# Minibinder design review: a Streptomyces polyisoprenoid-binding protein

The target is a polyisoprenoid-binding protein from Streptomyces.

Target sequence: MSISNDSTRVPPLAGLTGVYVIDPVHSTIGFSVRHAMITNVRGRFTAFEGLLKLDGSRPSRSEAYLSVQTGSLETGNGERDAHLTGPDFLDSSTFPLMSFRSTGCLDAGGGRFRVSGYLRIKDIELPIRLDLELGGASRDAAGNHRVGFEGSAVLRRADWGLDRNAGPAAGGALIDDKVKLILDVSAVRLNQALAA

Starting binder sequence: MLKLFYEEYKKRGKDAKFSFFFYLAILVFFDSGLDLSYEEFLKLAKEKLKALGVEDEAEKISEKDFKRFKKIMEVYFKDFFEERKKR

In silico complex, binder last:
């Protein structure tokens, strides 16, 4: 049988079964929010850890976990970062970790996946859906098997109680309730790491 | 990969600490299973770091973090460890 595109010739996760550890050097856990309806304020969390459990034969059984240190938030403005990690917003001293745990994975075709799960921010855990796209798989120079995913989601910060003023430096009332999560994940298969 | 995670920890300090410790814990749990005391875990973690010459870094993993890492393995890799028990 001859098939003209990648998604119909090989199942999207074929040959990729395994447990993968997120590589923080080559991954970005980011977000974007509209300011004053004109421009985007972009940020990232620089300290995180995570796992991908990929099932090549049954992609719907694949799982993902991500934990992020909320105090590692950076937006390029120190005063804004201090407000966003302070008690009126993320309150990082009380809630040092934000986490995502998957509960389902839908193979949407063409290397695209819709991953359902729960996002905990502070003391509130709510369902969200991530749109992921497999960017590729390769072996790196050290022989490690790697996978890459690009991900996104839109969430409303008010759902997690993040609609209190973060102070004038954070652009309070001018910042949109919608937050776009922007994820670029590179992960290394554990089997190769153990062989070293 | 352990060396690469450690080099990031050296470069970025506390911001990369938990990614390094998490990876180290994963290596120990996958080799030795989840039925470990904190003391046994630390011993095995030090052995993993021996080739890098930084065994004492394992002692910076608190018992609270050990329990958190263990819980993550129990939740997300239950089938892997249950298969080992059935052998």
């Amino acid at each position: 049988m001859s098939i003209s595109n990648d998604s119909t010739r090989v199942p999207p996760l074929a040959g990729l079964t395994g447990v993968y550890v997120i590589d923080p050097v080559h991954s970005t856990i980011g977000f974007s929010v509209r300011h004053a309806m004109i421009t985007n304020v972009r940020g990232r969390f620089t300290a995180f850890e995570g796992l991908l459990k990929l099932d090549g034969s049954r992609p719907s059984r694949s799982e993902a976990y991500l934990s992020v240190q909320t105090g590692s938030l950076e937006t390029g403005n120190g005063e804004r970062d201090a407000h966003l990690t302070g008690p009126d917003f993320l309150d990082s001293s009380t809630f040092p970790l934000m986490s995502f745990r998957s509960t389902g994975c839908l193979d949407a075709g063409g290397g695209r996946f819709r991953v359902s799960g729960y996002l905990r921010i502070k003391d509130i855990e709510l369902p969200i859906r991530l749109d992921l796209e497999l960017g590729g798989a390769s072996r790196d120079a050290a022989g490690n098997h790697r996978v890459g995913f690009e991900g996104s989601a839109v969430l409303r910060r008010a759902d997690w109680g993040l609609d209190r003023n973060a102070g004038p430096a954070a652009g309070g009332a001018l910042i949109d309730d919608k937050v776009k999560l922007i994820l670029d994940v590179s992960a290394v298969r554990l089997n190769q790491a153990l062989a070293a | 990969m352990l060396k690469l995670f450690y080099e990031e920890y050296k470069k970025r300090g506390k911001d990369a600490k938990f990614s390094f410790f998490f990876y180290l814990a994963i290596l120990v749990f996958f080799d030795s299973g989840l039925d470990l005391s904190y003391e046994e875990f630390l011993k095995l973690a030090k052995e993993k770091l021996k080739a890098l010459g930084v065994e004492d870094e394992a002692e910076k993993i608190s018992e609270k973090d050990f329990k958190r890492f263990k819980k993550i393995m129990e939740v997300y890799f239950k089938d892997f460890f249950e298969e080992r028990k059935k052998r």

All structures and binding outcomes described here are computed predictions, and none has been measured experimentally.

## 1. M1S and S19R

Together, M1S and S19R are predicted to weaken binding relative to the starting design, which remains the working design. The binder's N-terminal M1 rests on target N144 and V188, while S19, in helix 2, lies against target P24. The variant cannot be placed reliably. Serine may surrender useful nonpolar surface at position 1, or arginine may be too bulky at 19.

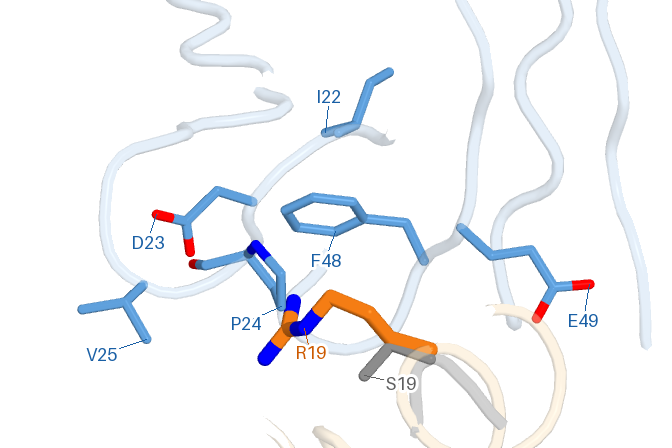
S19R laid onto the earlier design's pose near target P24, F48 and E49, with the old side chain gray, the new one orange and target residues blue. These views use one predicted model apiece and draw its polar contacts as dashes; the text follows the consensus of the predictions, so the two can differ.

## 2. R12Q

R12Q is predicted to destabilize the complex and is not kept. R12, in binder helix 1, forms a hydrogen bond to the backbone of target T46. With glutamine the binding geometry becomes uncertain, perhaps because the shorter, neutral side chain cannot reach the target as well.

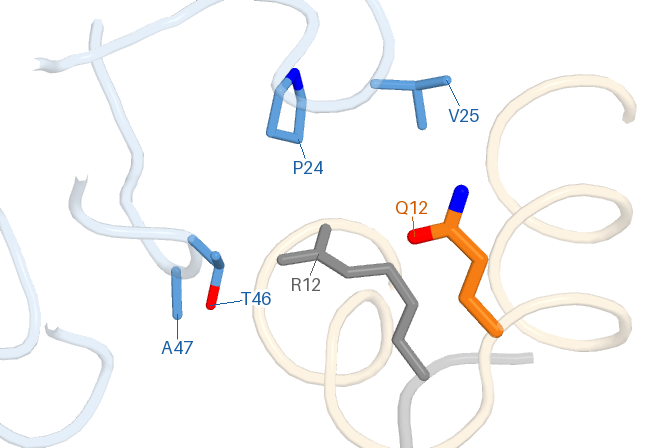
R12Q beside target P24, V25, T46 and A47.

## 3. R12M and F30L

The variant with R12M and F30L is predicted to bind more weakly. Methionine cannot reproduce arginine's hydrogen bond to target T46, and leucine replaces a helix 2 ring that leans on target L190. No dependable arrangement emerges. Losing arginine could be enough, judging by R12Q, but the effects cannot be separated.

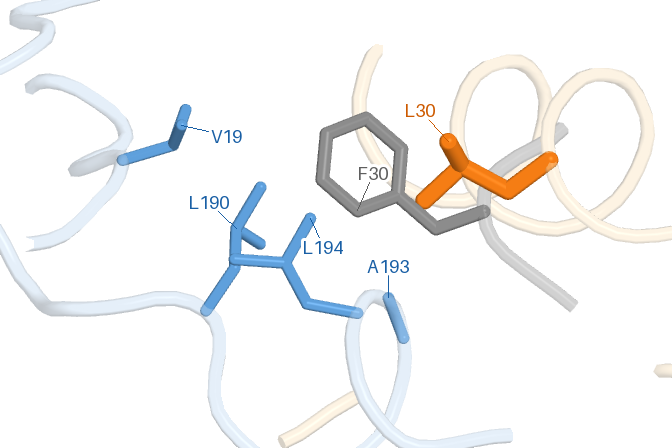
F30L with target V19, L190, A193 and L194.

## 4. S19A

S19A is predicted to be tolerated, but brings no clear gain, so the working design keeps serine. Both side chains sit against target P24. The hydroxyl therefore seems dispensable here, and small size may matter more, which would also fit the arginine variant.

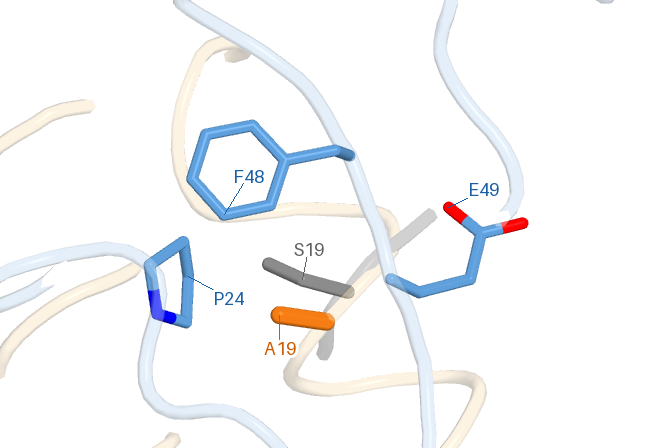
S19A next to target P24, F48 and E49.

## 5. I26Y and Y76F

Combining I26Y with Y76F is predicted to be damaging. In the working design, I26 of helix 2 touches target L190, and Y76 of helix 5 touches target Y65. The new contacts are too uncertain to read. Crowding by a large ring at 26 and loss of the hydroxyl at 76 are both plausible causes.

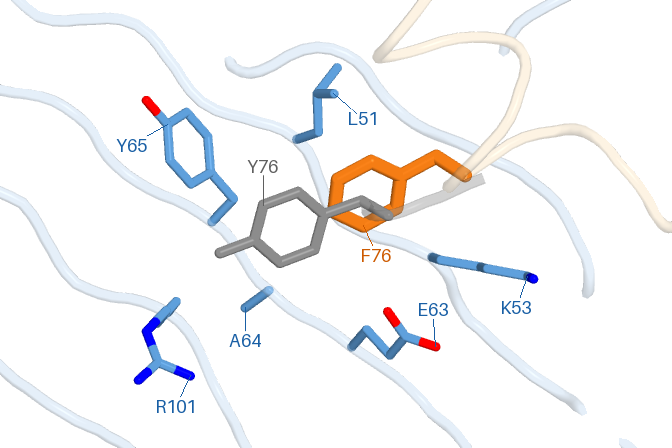
Y76F among target L51, K53, E63, A64 and Y65.

## 6. I26L and F30V

I26L and F30V are predicted to be tolerated, leaving binding about the same, and are not carried forward. Both helix 2 positions stay in contact with target L190, suggesting that this leucine accepts different hydrophobic partners. Elsewhere, binder M73 picks up target L51 while binder F77 lets go of target V19.

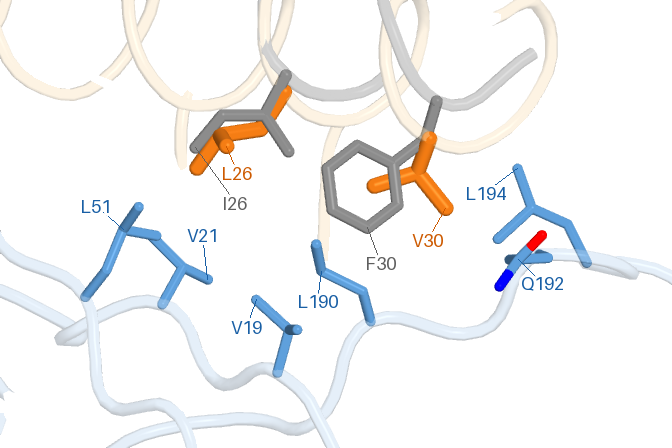
I26L and F30V near target V19, V21, L51 and L190.

## 7. F22H and F30L

Weaker binding is predicted for F22H with F30L. Binder F22, in helix 2, lies across target strand residues E49, G50 and L51, while binder F30 meets target L190. The variant has no well-defined placement. Glycine leaves room for a flat nonpolar ring, which the smaller, more polar histidine may replace poorly, although F30L could also contribute.

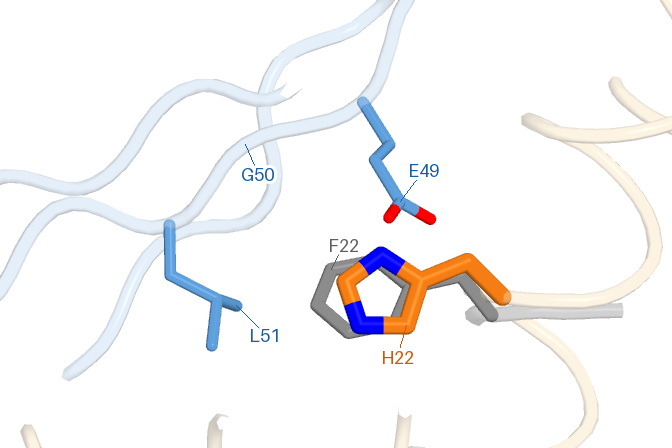
F22H against target E49, G50 and L51.

## 8. Y76R and D79L

The helix 5 edits Y76R and D79L are predicted to destabilize the complex. Beforehand, Y76 contacts target Y65 and D79 only grazes target K53; afterward, the binder's position is unclear. Adding a positive charge and removing a negative one near that lysine may be unfavorable.

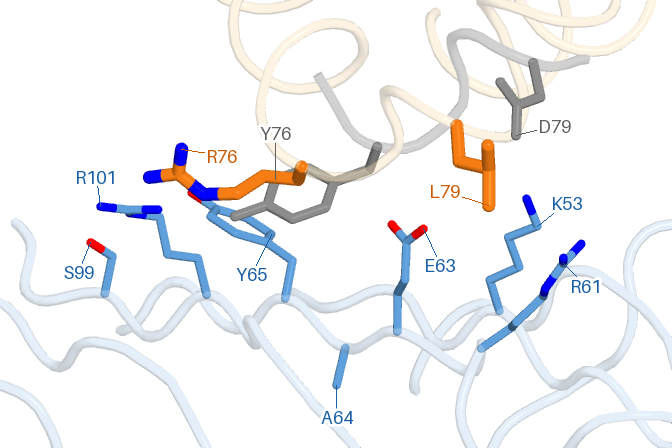
Y76R and D79L with target K53, R61, E63, Y65 and R101.

## 9. F5E

On its own, F5E is predicted to be damaging. F5, in binder helix 1, makes a hydrophobic contact with target V21. The glutamate variant yields no trustworthy complex, probably because a carboxylate is costly to bury against valine and cannot replace the ring's packing.

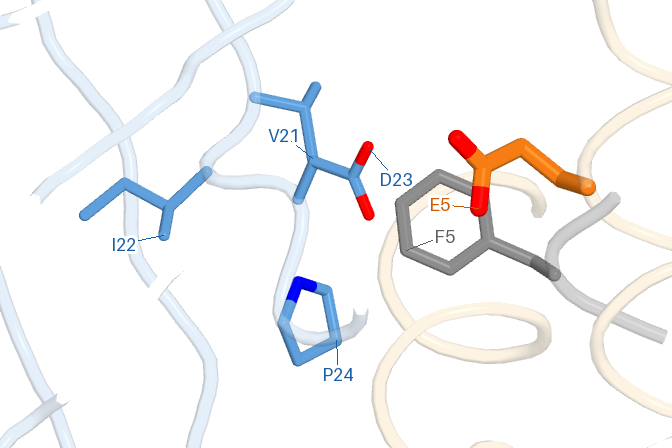
F5E beside target V21, I22, D23 and P24.

## 10. D15I and L27E

With D15I and L27E, the binder is predicted to bind more weakly, so the working design is still the starting sequence. Loop residue D15 just brushes target T46 and A47, and L27 in helix 2 skims target L190 and L194. These marginal contacts do not explain the result, and the variant's own are unresolved. Isoleucine might disturb the loop, or glutamate might sit poorly beside the leucines.

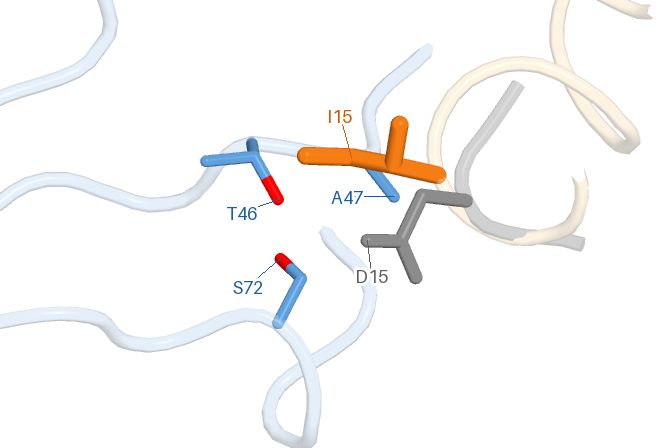
D15I laid onto the earlier design's pose near target T46, A47 and S72.

## 11. L4Y

L4Y is predicted to be advantageous and enters the working design. Leucine at this helix 1 position has no consistent contact with the target, whereas tyrosine lies against target D23 and forms a hydrogen bond to it. The gain likely comes from a longer side chain that offers the aspartate a hydrogen bond donor.

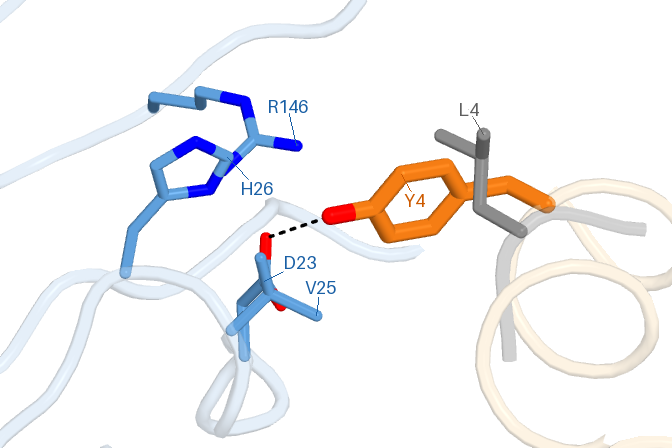
L4Y with target D23, V25, H26 and R146.

## 12. R12A and F18S

R12A with F18S is predicted to be severely damaging. In the updated working design, R12 rests against target V25, and F18 in helix 2 against target Q69. Both replacements are much smaller and probably strip away packing surface, though the variant is not positioned well enough to confirm this.

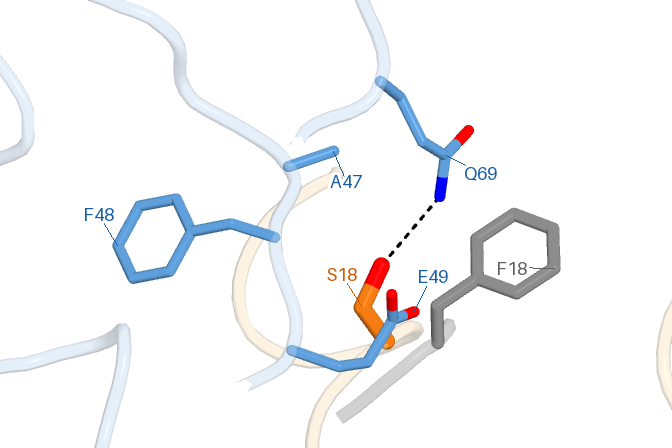
F18S near target A47, F48, E49 and Q69.

## 13. Y4N and I72F

The pair Y4N and I72F is predicted to destabilize the complex greatly. Binder Y4 supplies the hydrogen bond to target D23, and I72 in helix 5 sits against target Y65. With no reliable structure for the variant, the reasons are inferred: asparagine may fall short of the aspartate, and phenylalanine may crowd the target's tyrosine.

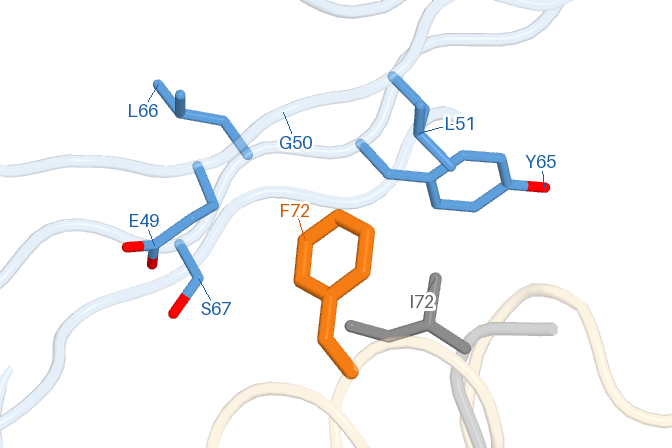
I72F beside target E49, L51, Y65 and S67.

## 14. R12L and Y23I

Far weaker binding is predicted for R12L with Y23I, and neither is kept. Binder R12 contacts target V25, while Y23 in helix 2 spans target V21 and L190. How the variant would sit is uncertain. Leucine may lack arginine's reach, and β-branched isoleucine may fit poorly at 23.

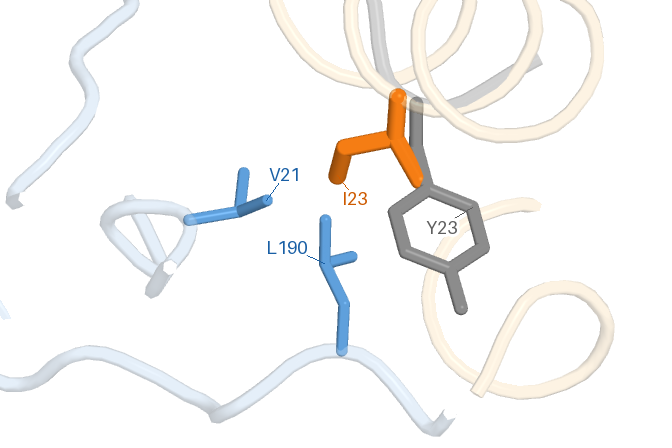
Y23I with target V21 and L190.

## 15. I72V and Y76M

The variant carrying I72V and Y76M is predicted to bind much more tightly and becomes the working design. V72 keeps the contact with target Y65. Just before the edit, Y76 lies against target L51, E63 and Y65, with a backbone hydrogen bond to target K53. M76 preserves all of these, and trades tyrosine's hydrogen bond to the target A64 backbone for packing against that residue.

Elsewhere, binder F22 gains contact with target Y65, binder F69 with target E49, and binder F77 with target K53. A smaller valine and a flexible methionine may let helix 5 settle more snugly, although neither edit can be credited alone.

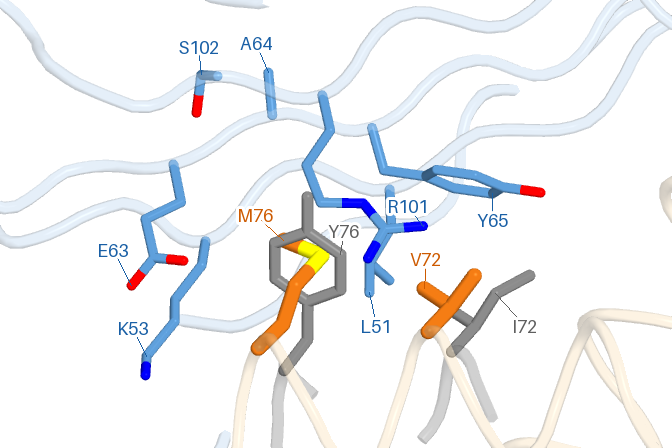
Y76M and I72V among target L51, K53, E63, A64 and Y65.

## 16. D15N and Y23L

D15N and Y23L are predicted to stabilize the complex, and both are kept. In the binder loop, N15 touches target T46 and hydrogen-bonds to it, as D15 does by this stage. L23 holds on to target V21 but gives up target L190. Binder M1 leaves target N144 and gains target V21 and L190, while binder F5 adds target D23. The smaller leucine may make room for the N-terminus, though removing the charge at 15 could also help.

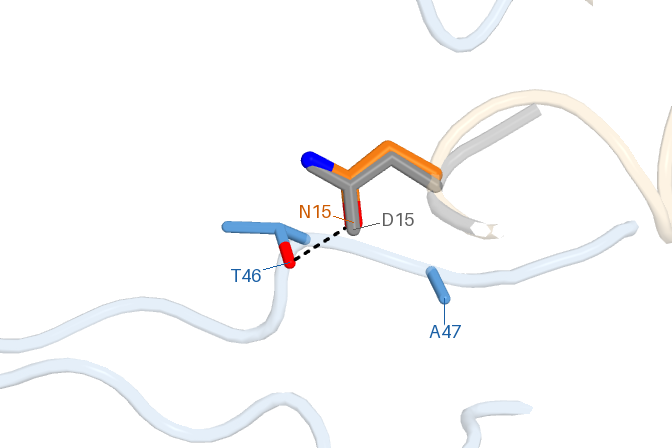
D15N next to target T46 and A47.

## The final design and what the target wants

The best design overall carries L4Y, D15N, Y23L, I72V and Y76M, and is predicted to bind far more tightly than the start, with a confidently modelled interface.

Final binder sequence: MLKYFYEEYKKRGKNAKFSFFFLLAILVFFDSGLDLSYEEFLKLAKEKLKALGVEDEAEKISEKDFKRFKKVMEVMFKDFFEERKKR

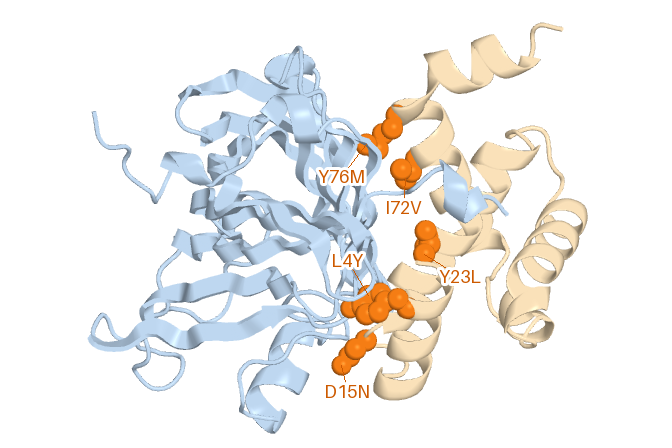
The whole final complex, with the target pale blue, the binder pale orange and side chains that differ from the start as orange spheres.

The predictions favor hydrophobic packing across the target's strands, supported by polar contacts. In binder helix 1, they favor a nonpolar ring at 5 against target V21, a long hydrogen bond donor such as tyrosine at 4 for target D23, and arginine at 12 beside target V25. In the following loop, polar N15 pairs with target T46.

In helix 2, the favored pattern is aromatic F18 on target Q69, aromatic F22 across target E49 to L51, a small residue at 19 by target P24, and leucine at 23 on target V21. Positions 26 and 30 accept some hydrophobic substitution. In helix 5, compact V72 and flexible M76 together suit the surface around target Y65. Binder R68 forms a salt bridge with target E49, and binder F77 covers target V19, L51 and K53, though neither position is tested by an edit.

The predictions argue most directly against glutamate at binder position 5 and glutamine at 12, and every variant lacking R12 fares worse. Evidence from paired edits, which is less certain, also discourages extra bulk at 19, 26 or 72, short polar residues at 1, 4 or 18, histidine at 22, isoleucine at 23, and arginine or phenylalanine at 76.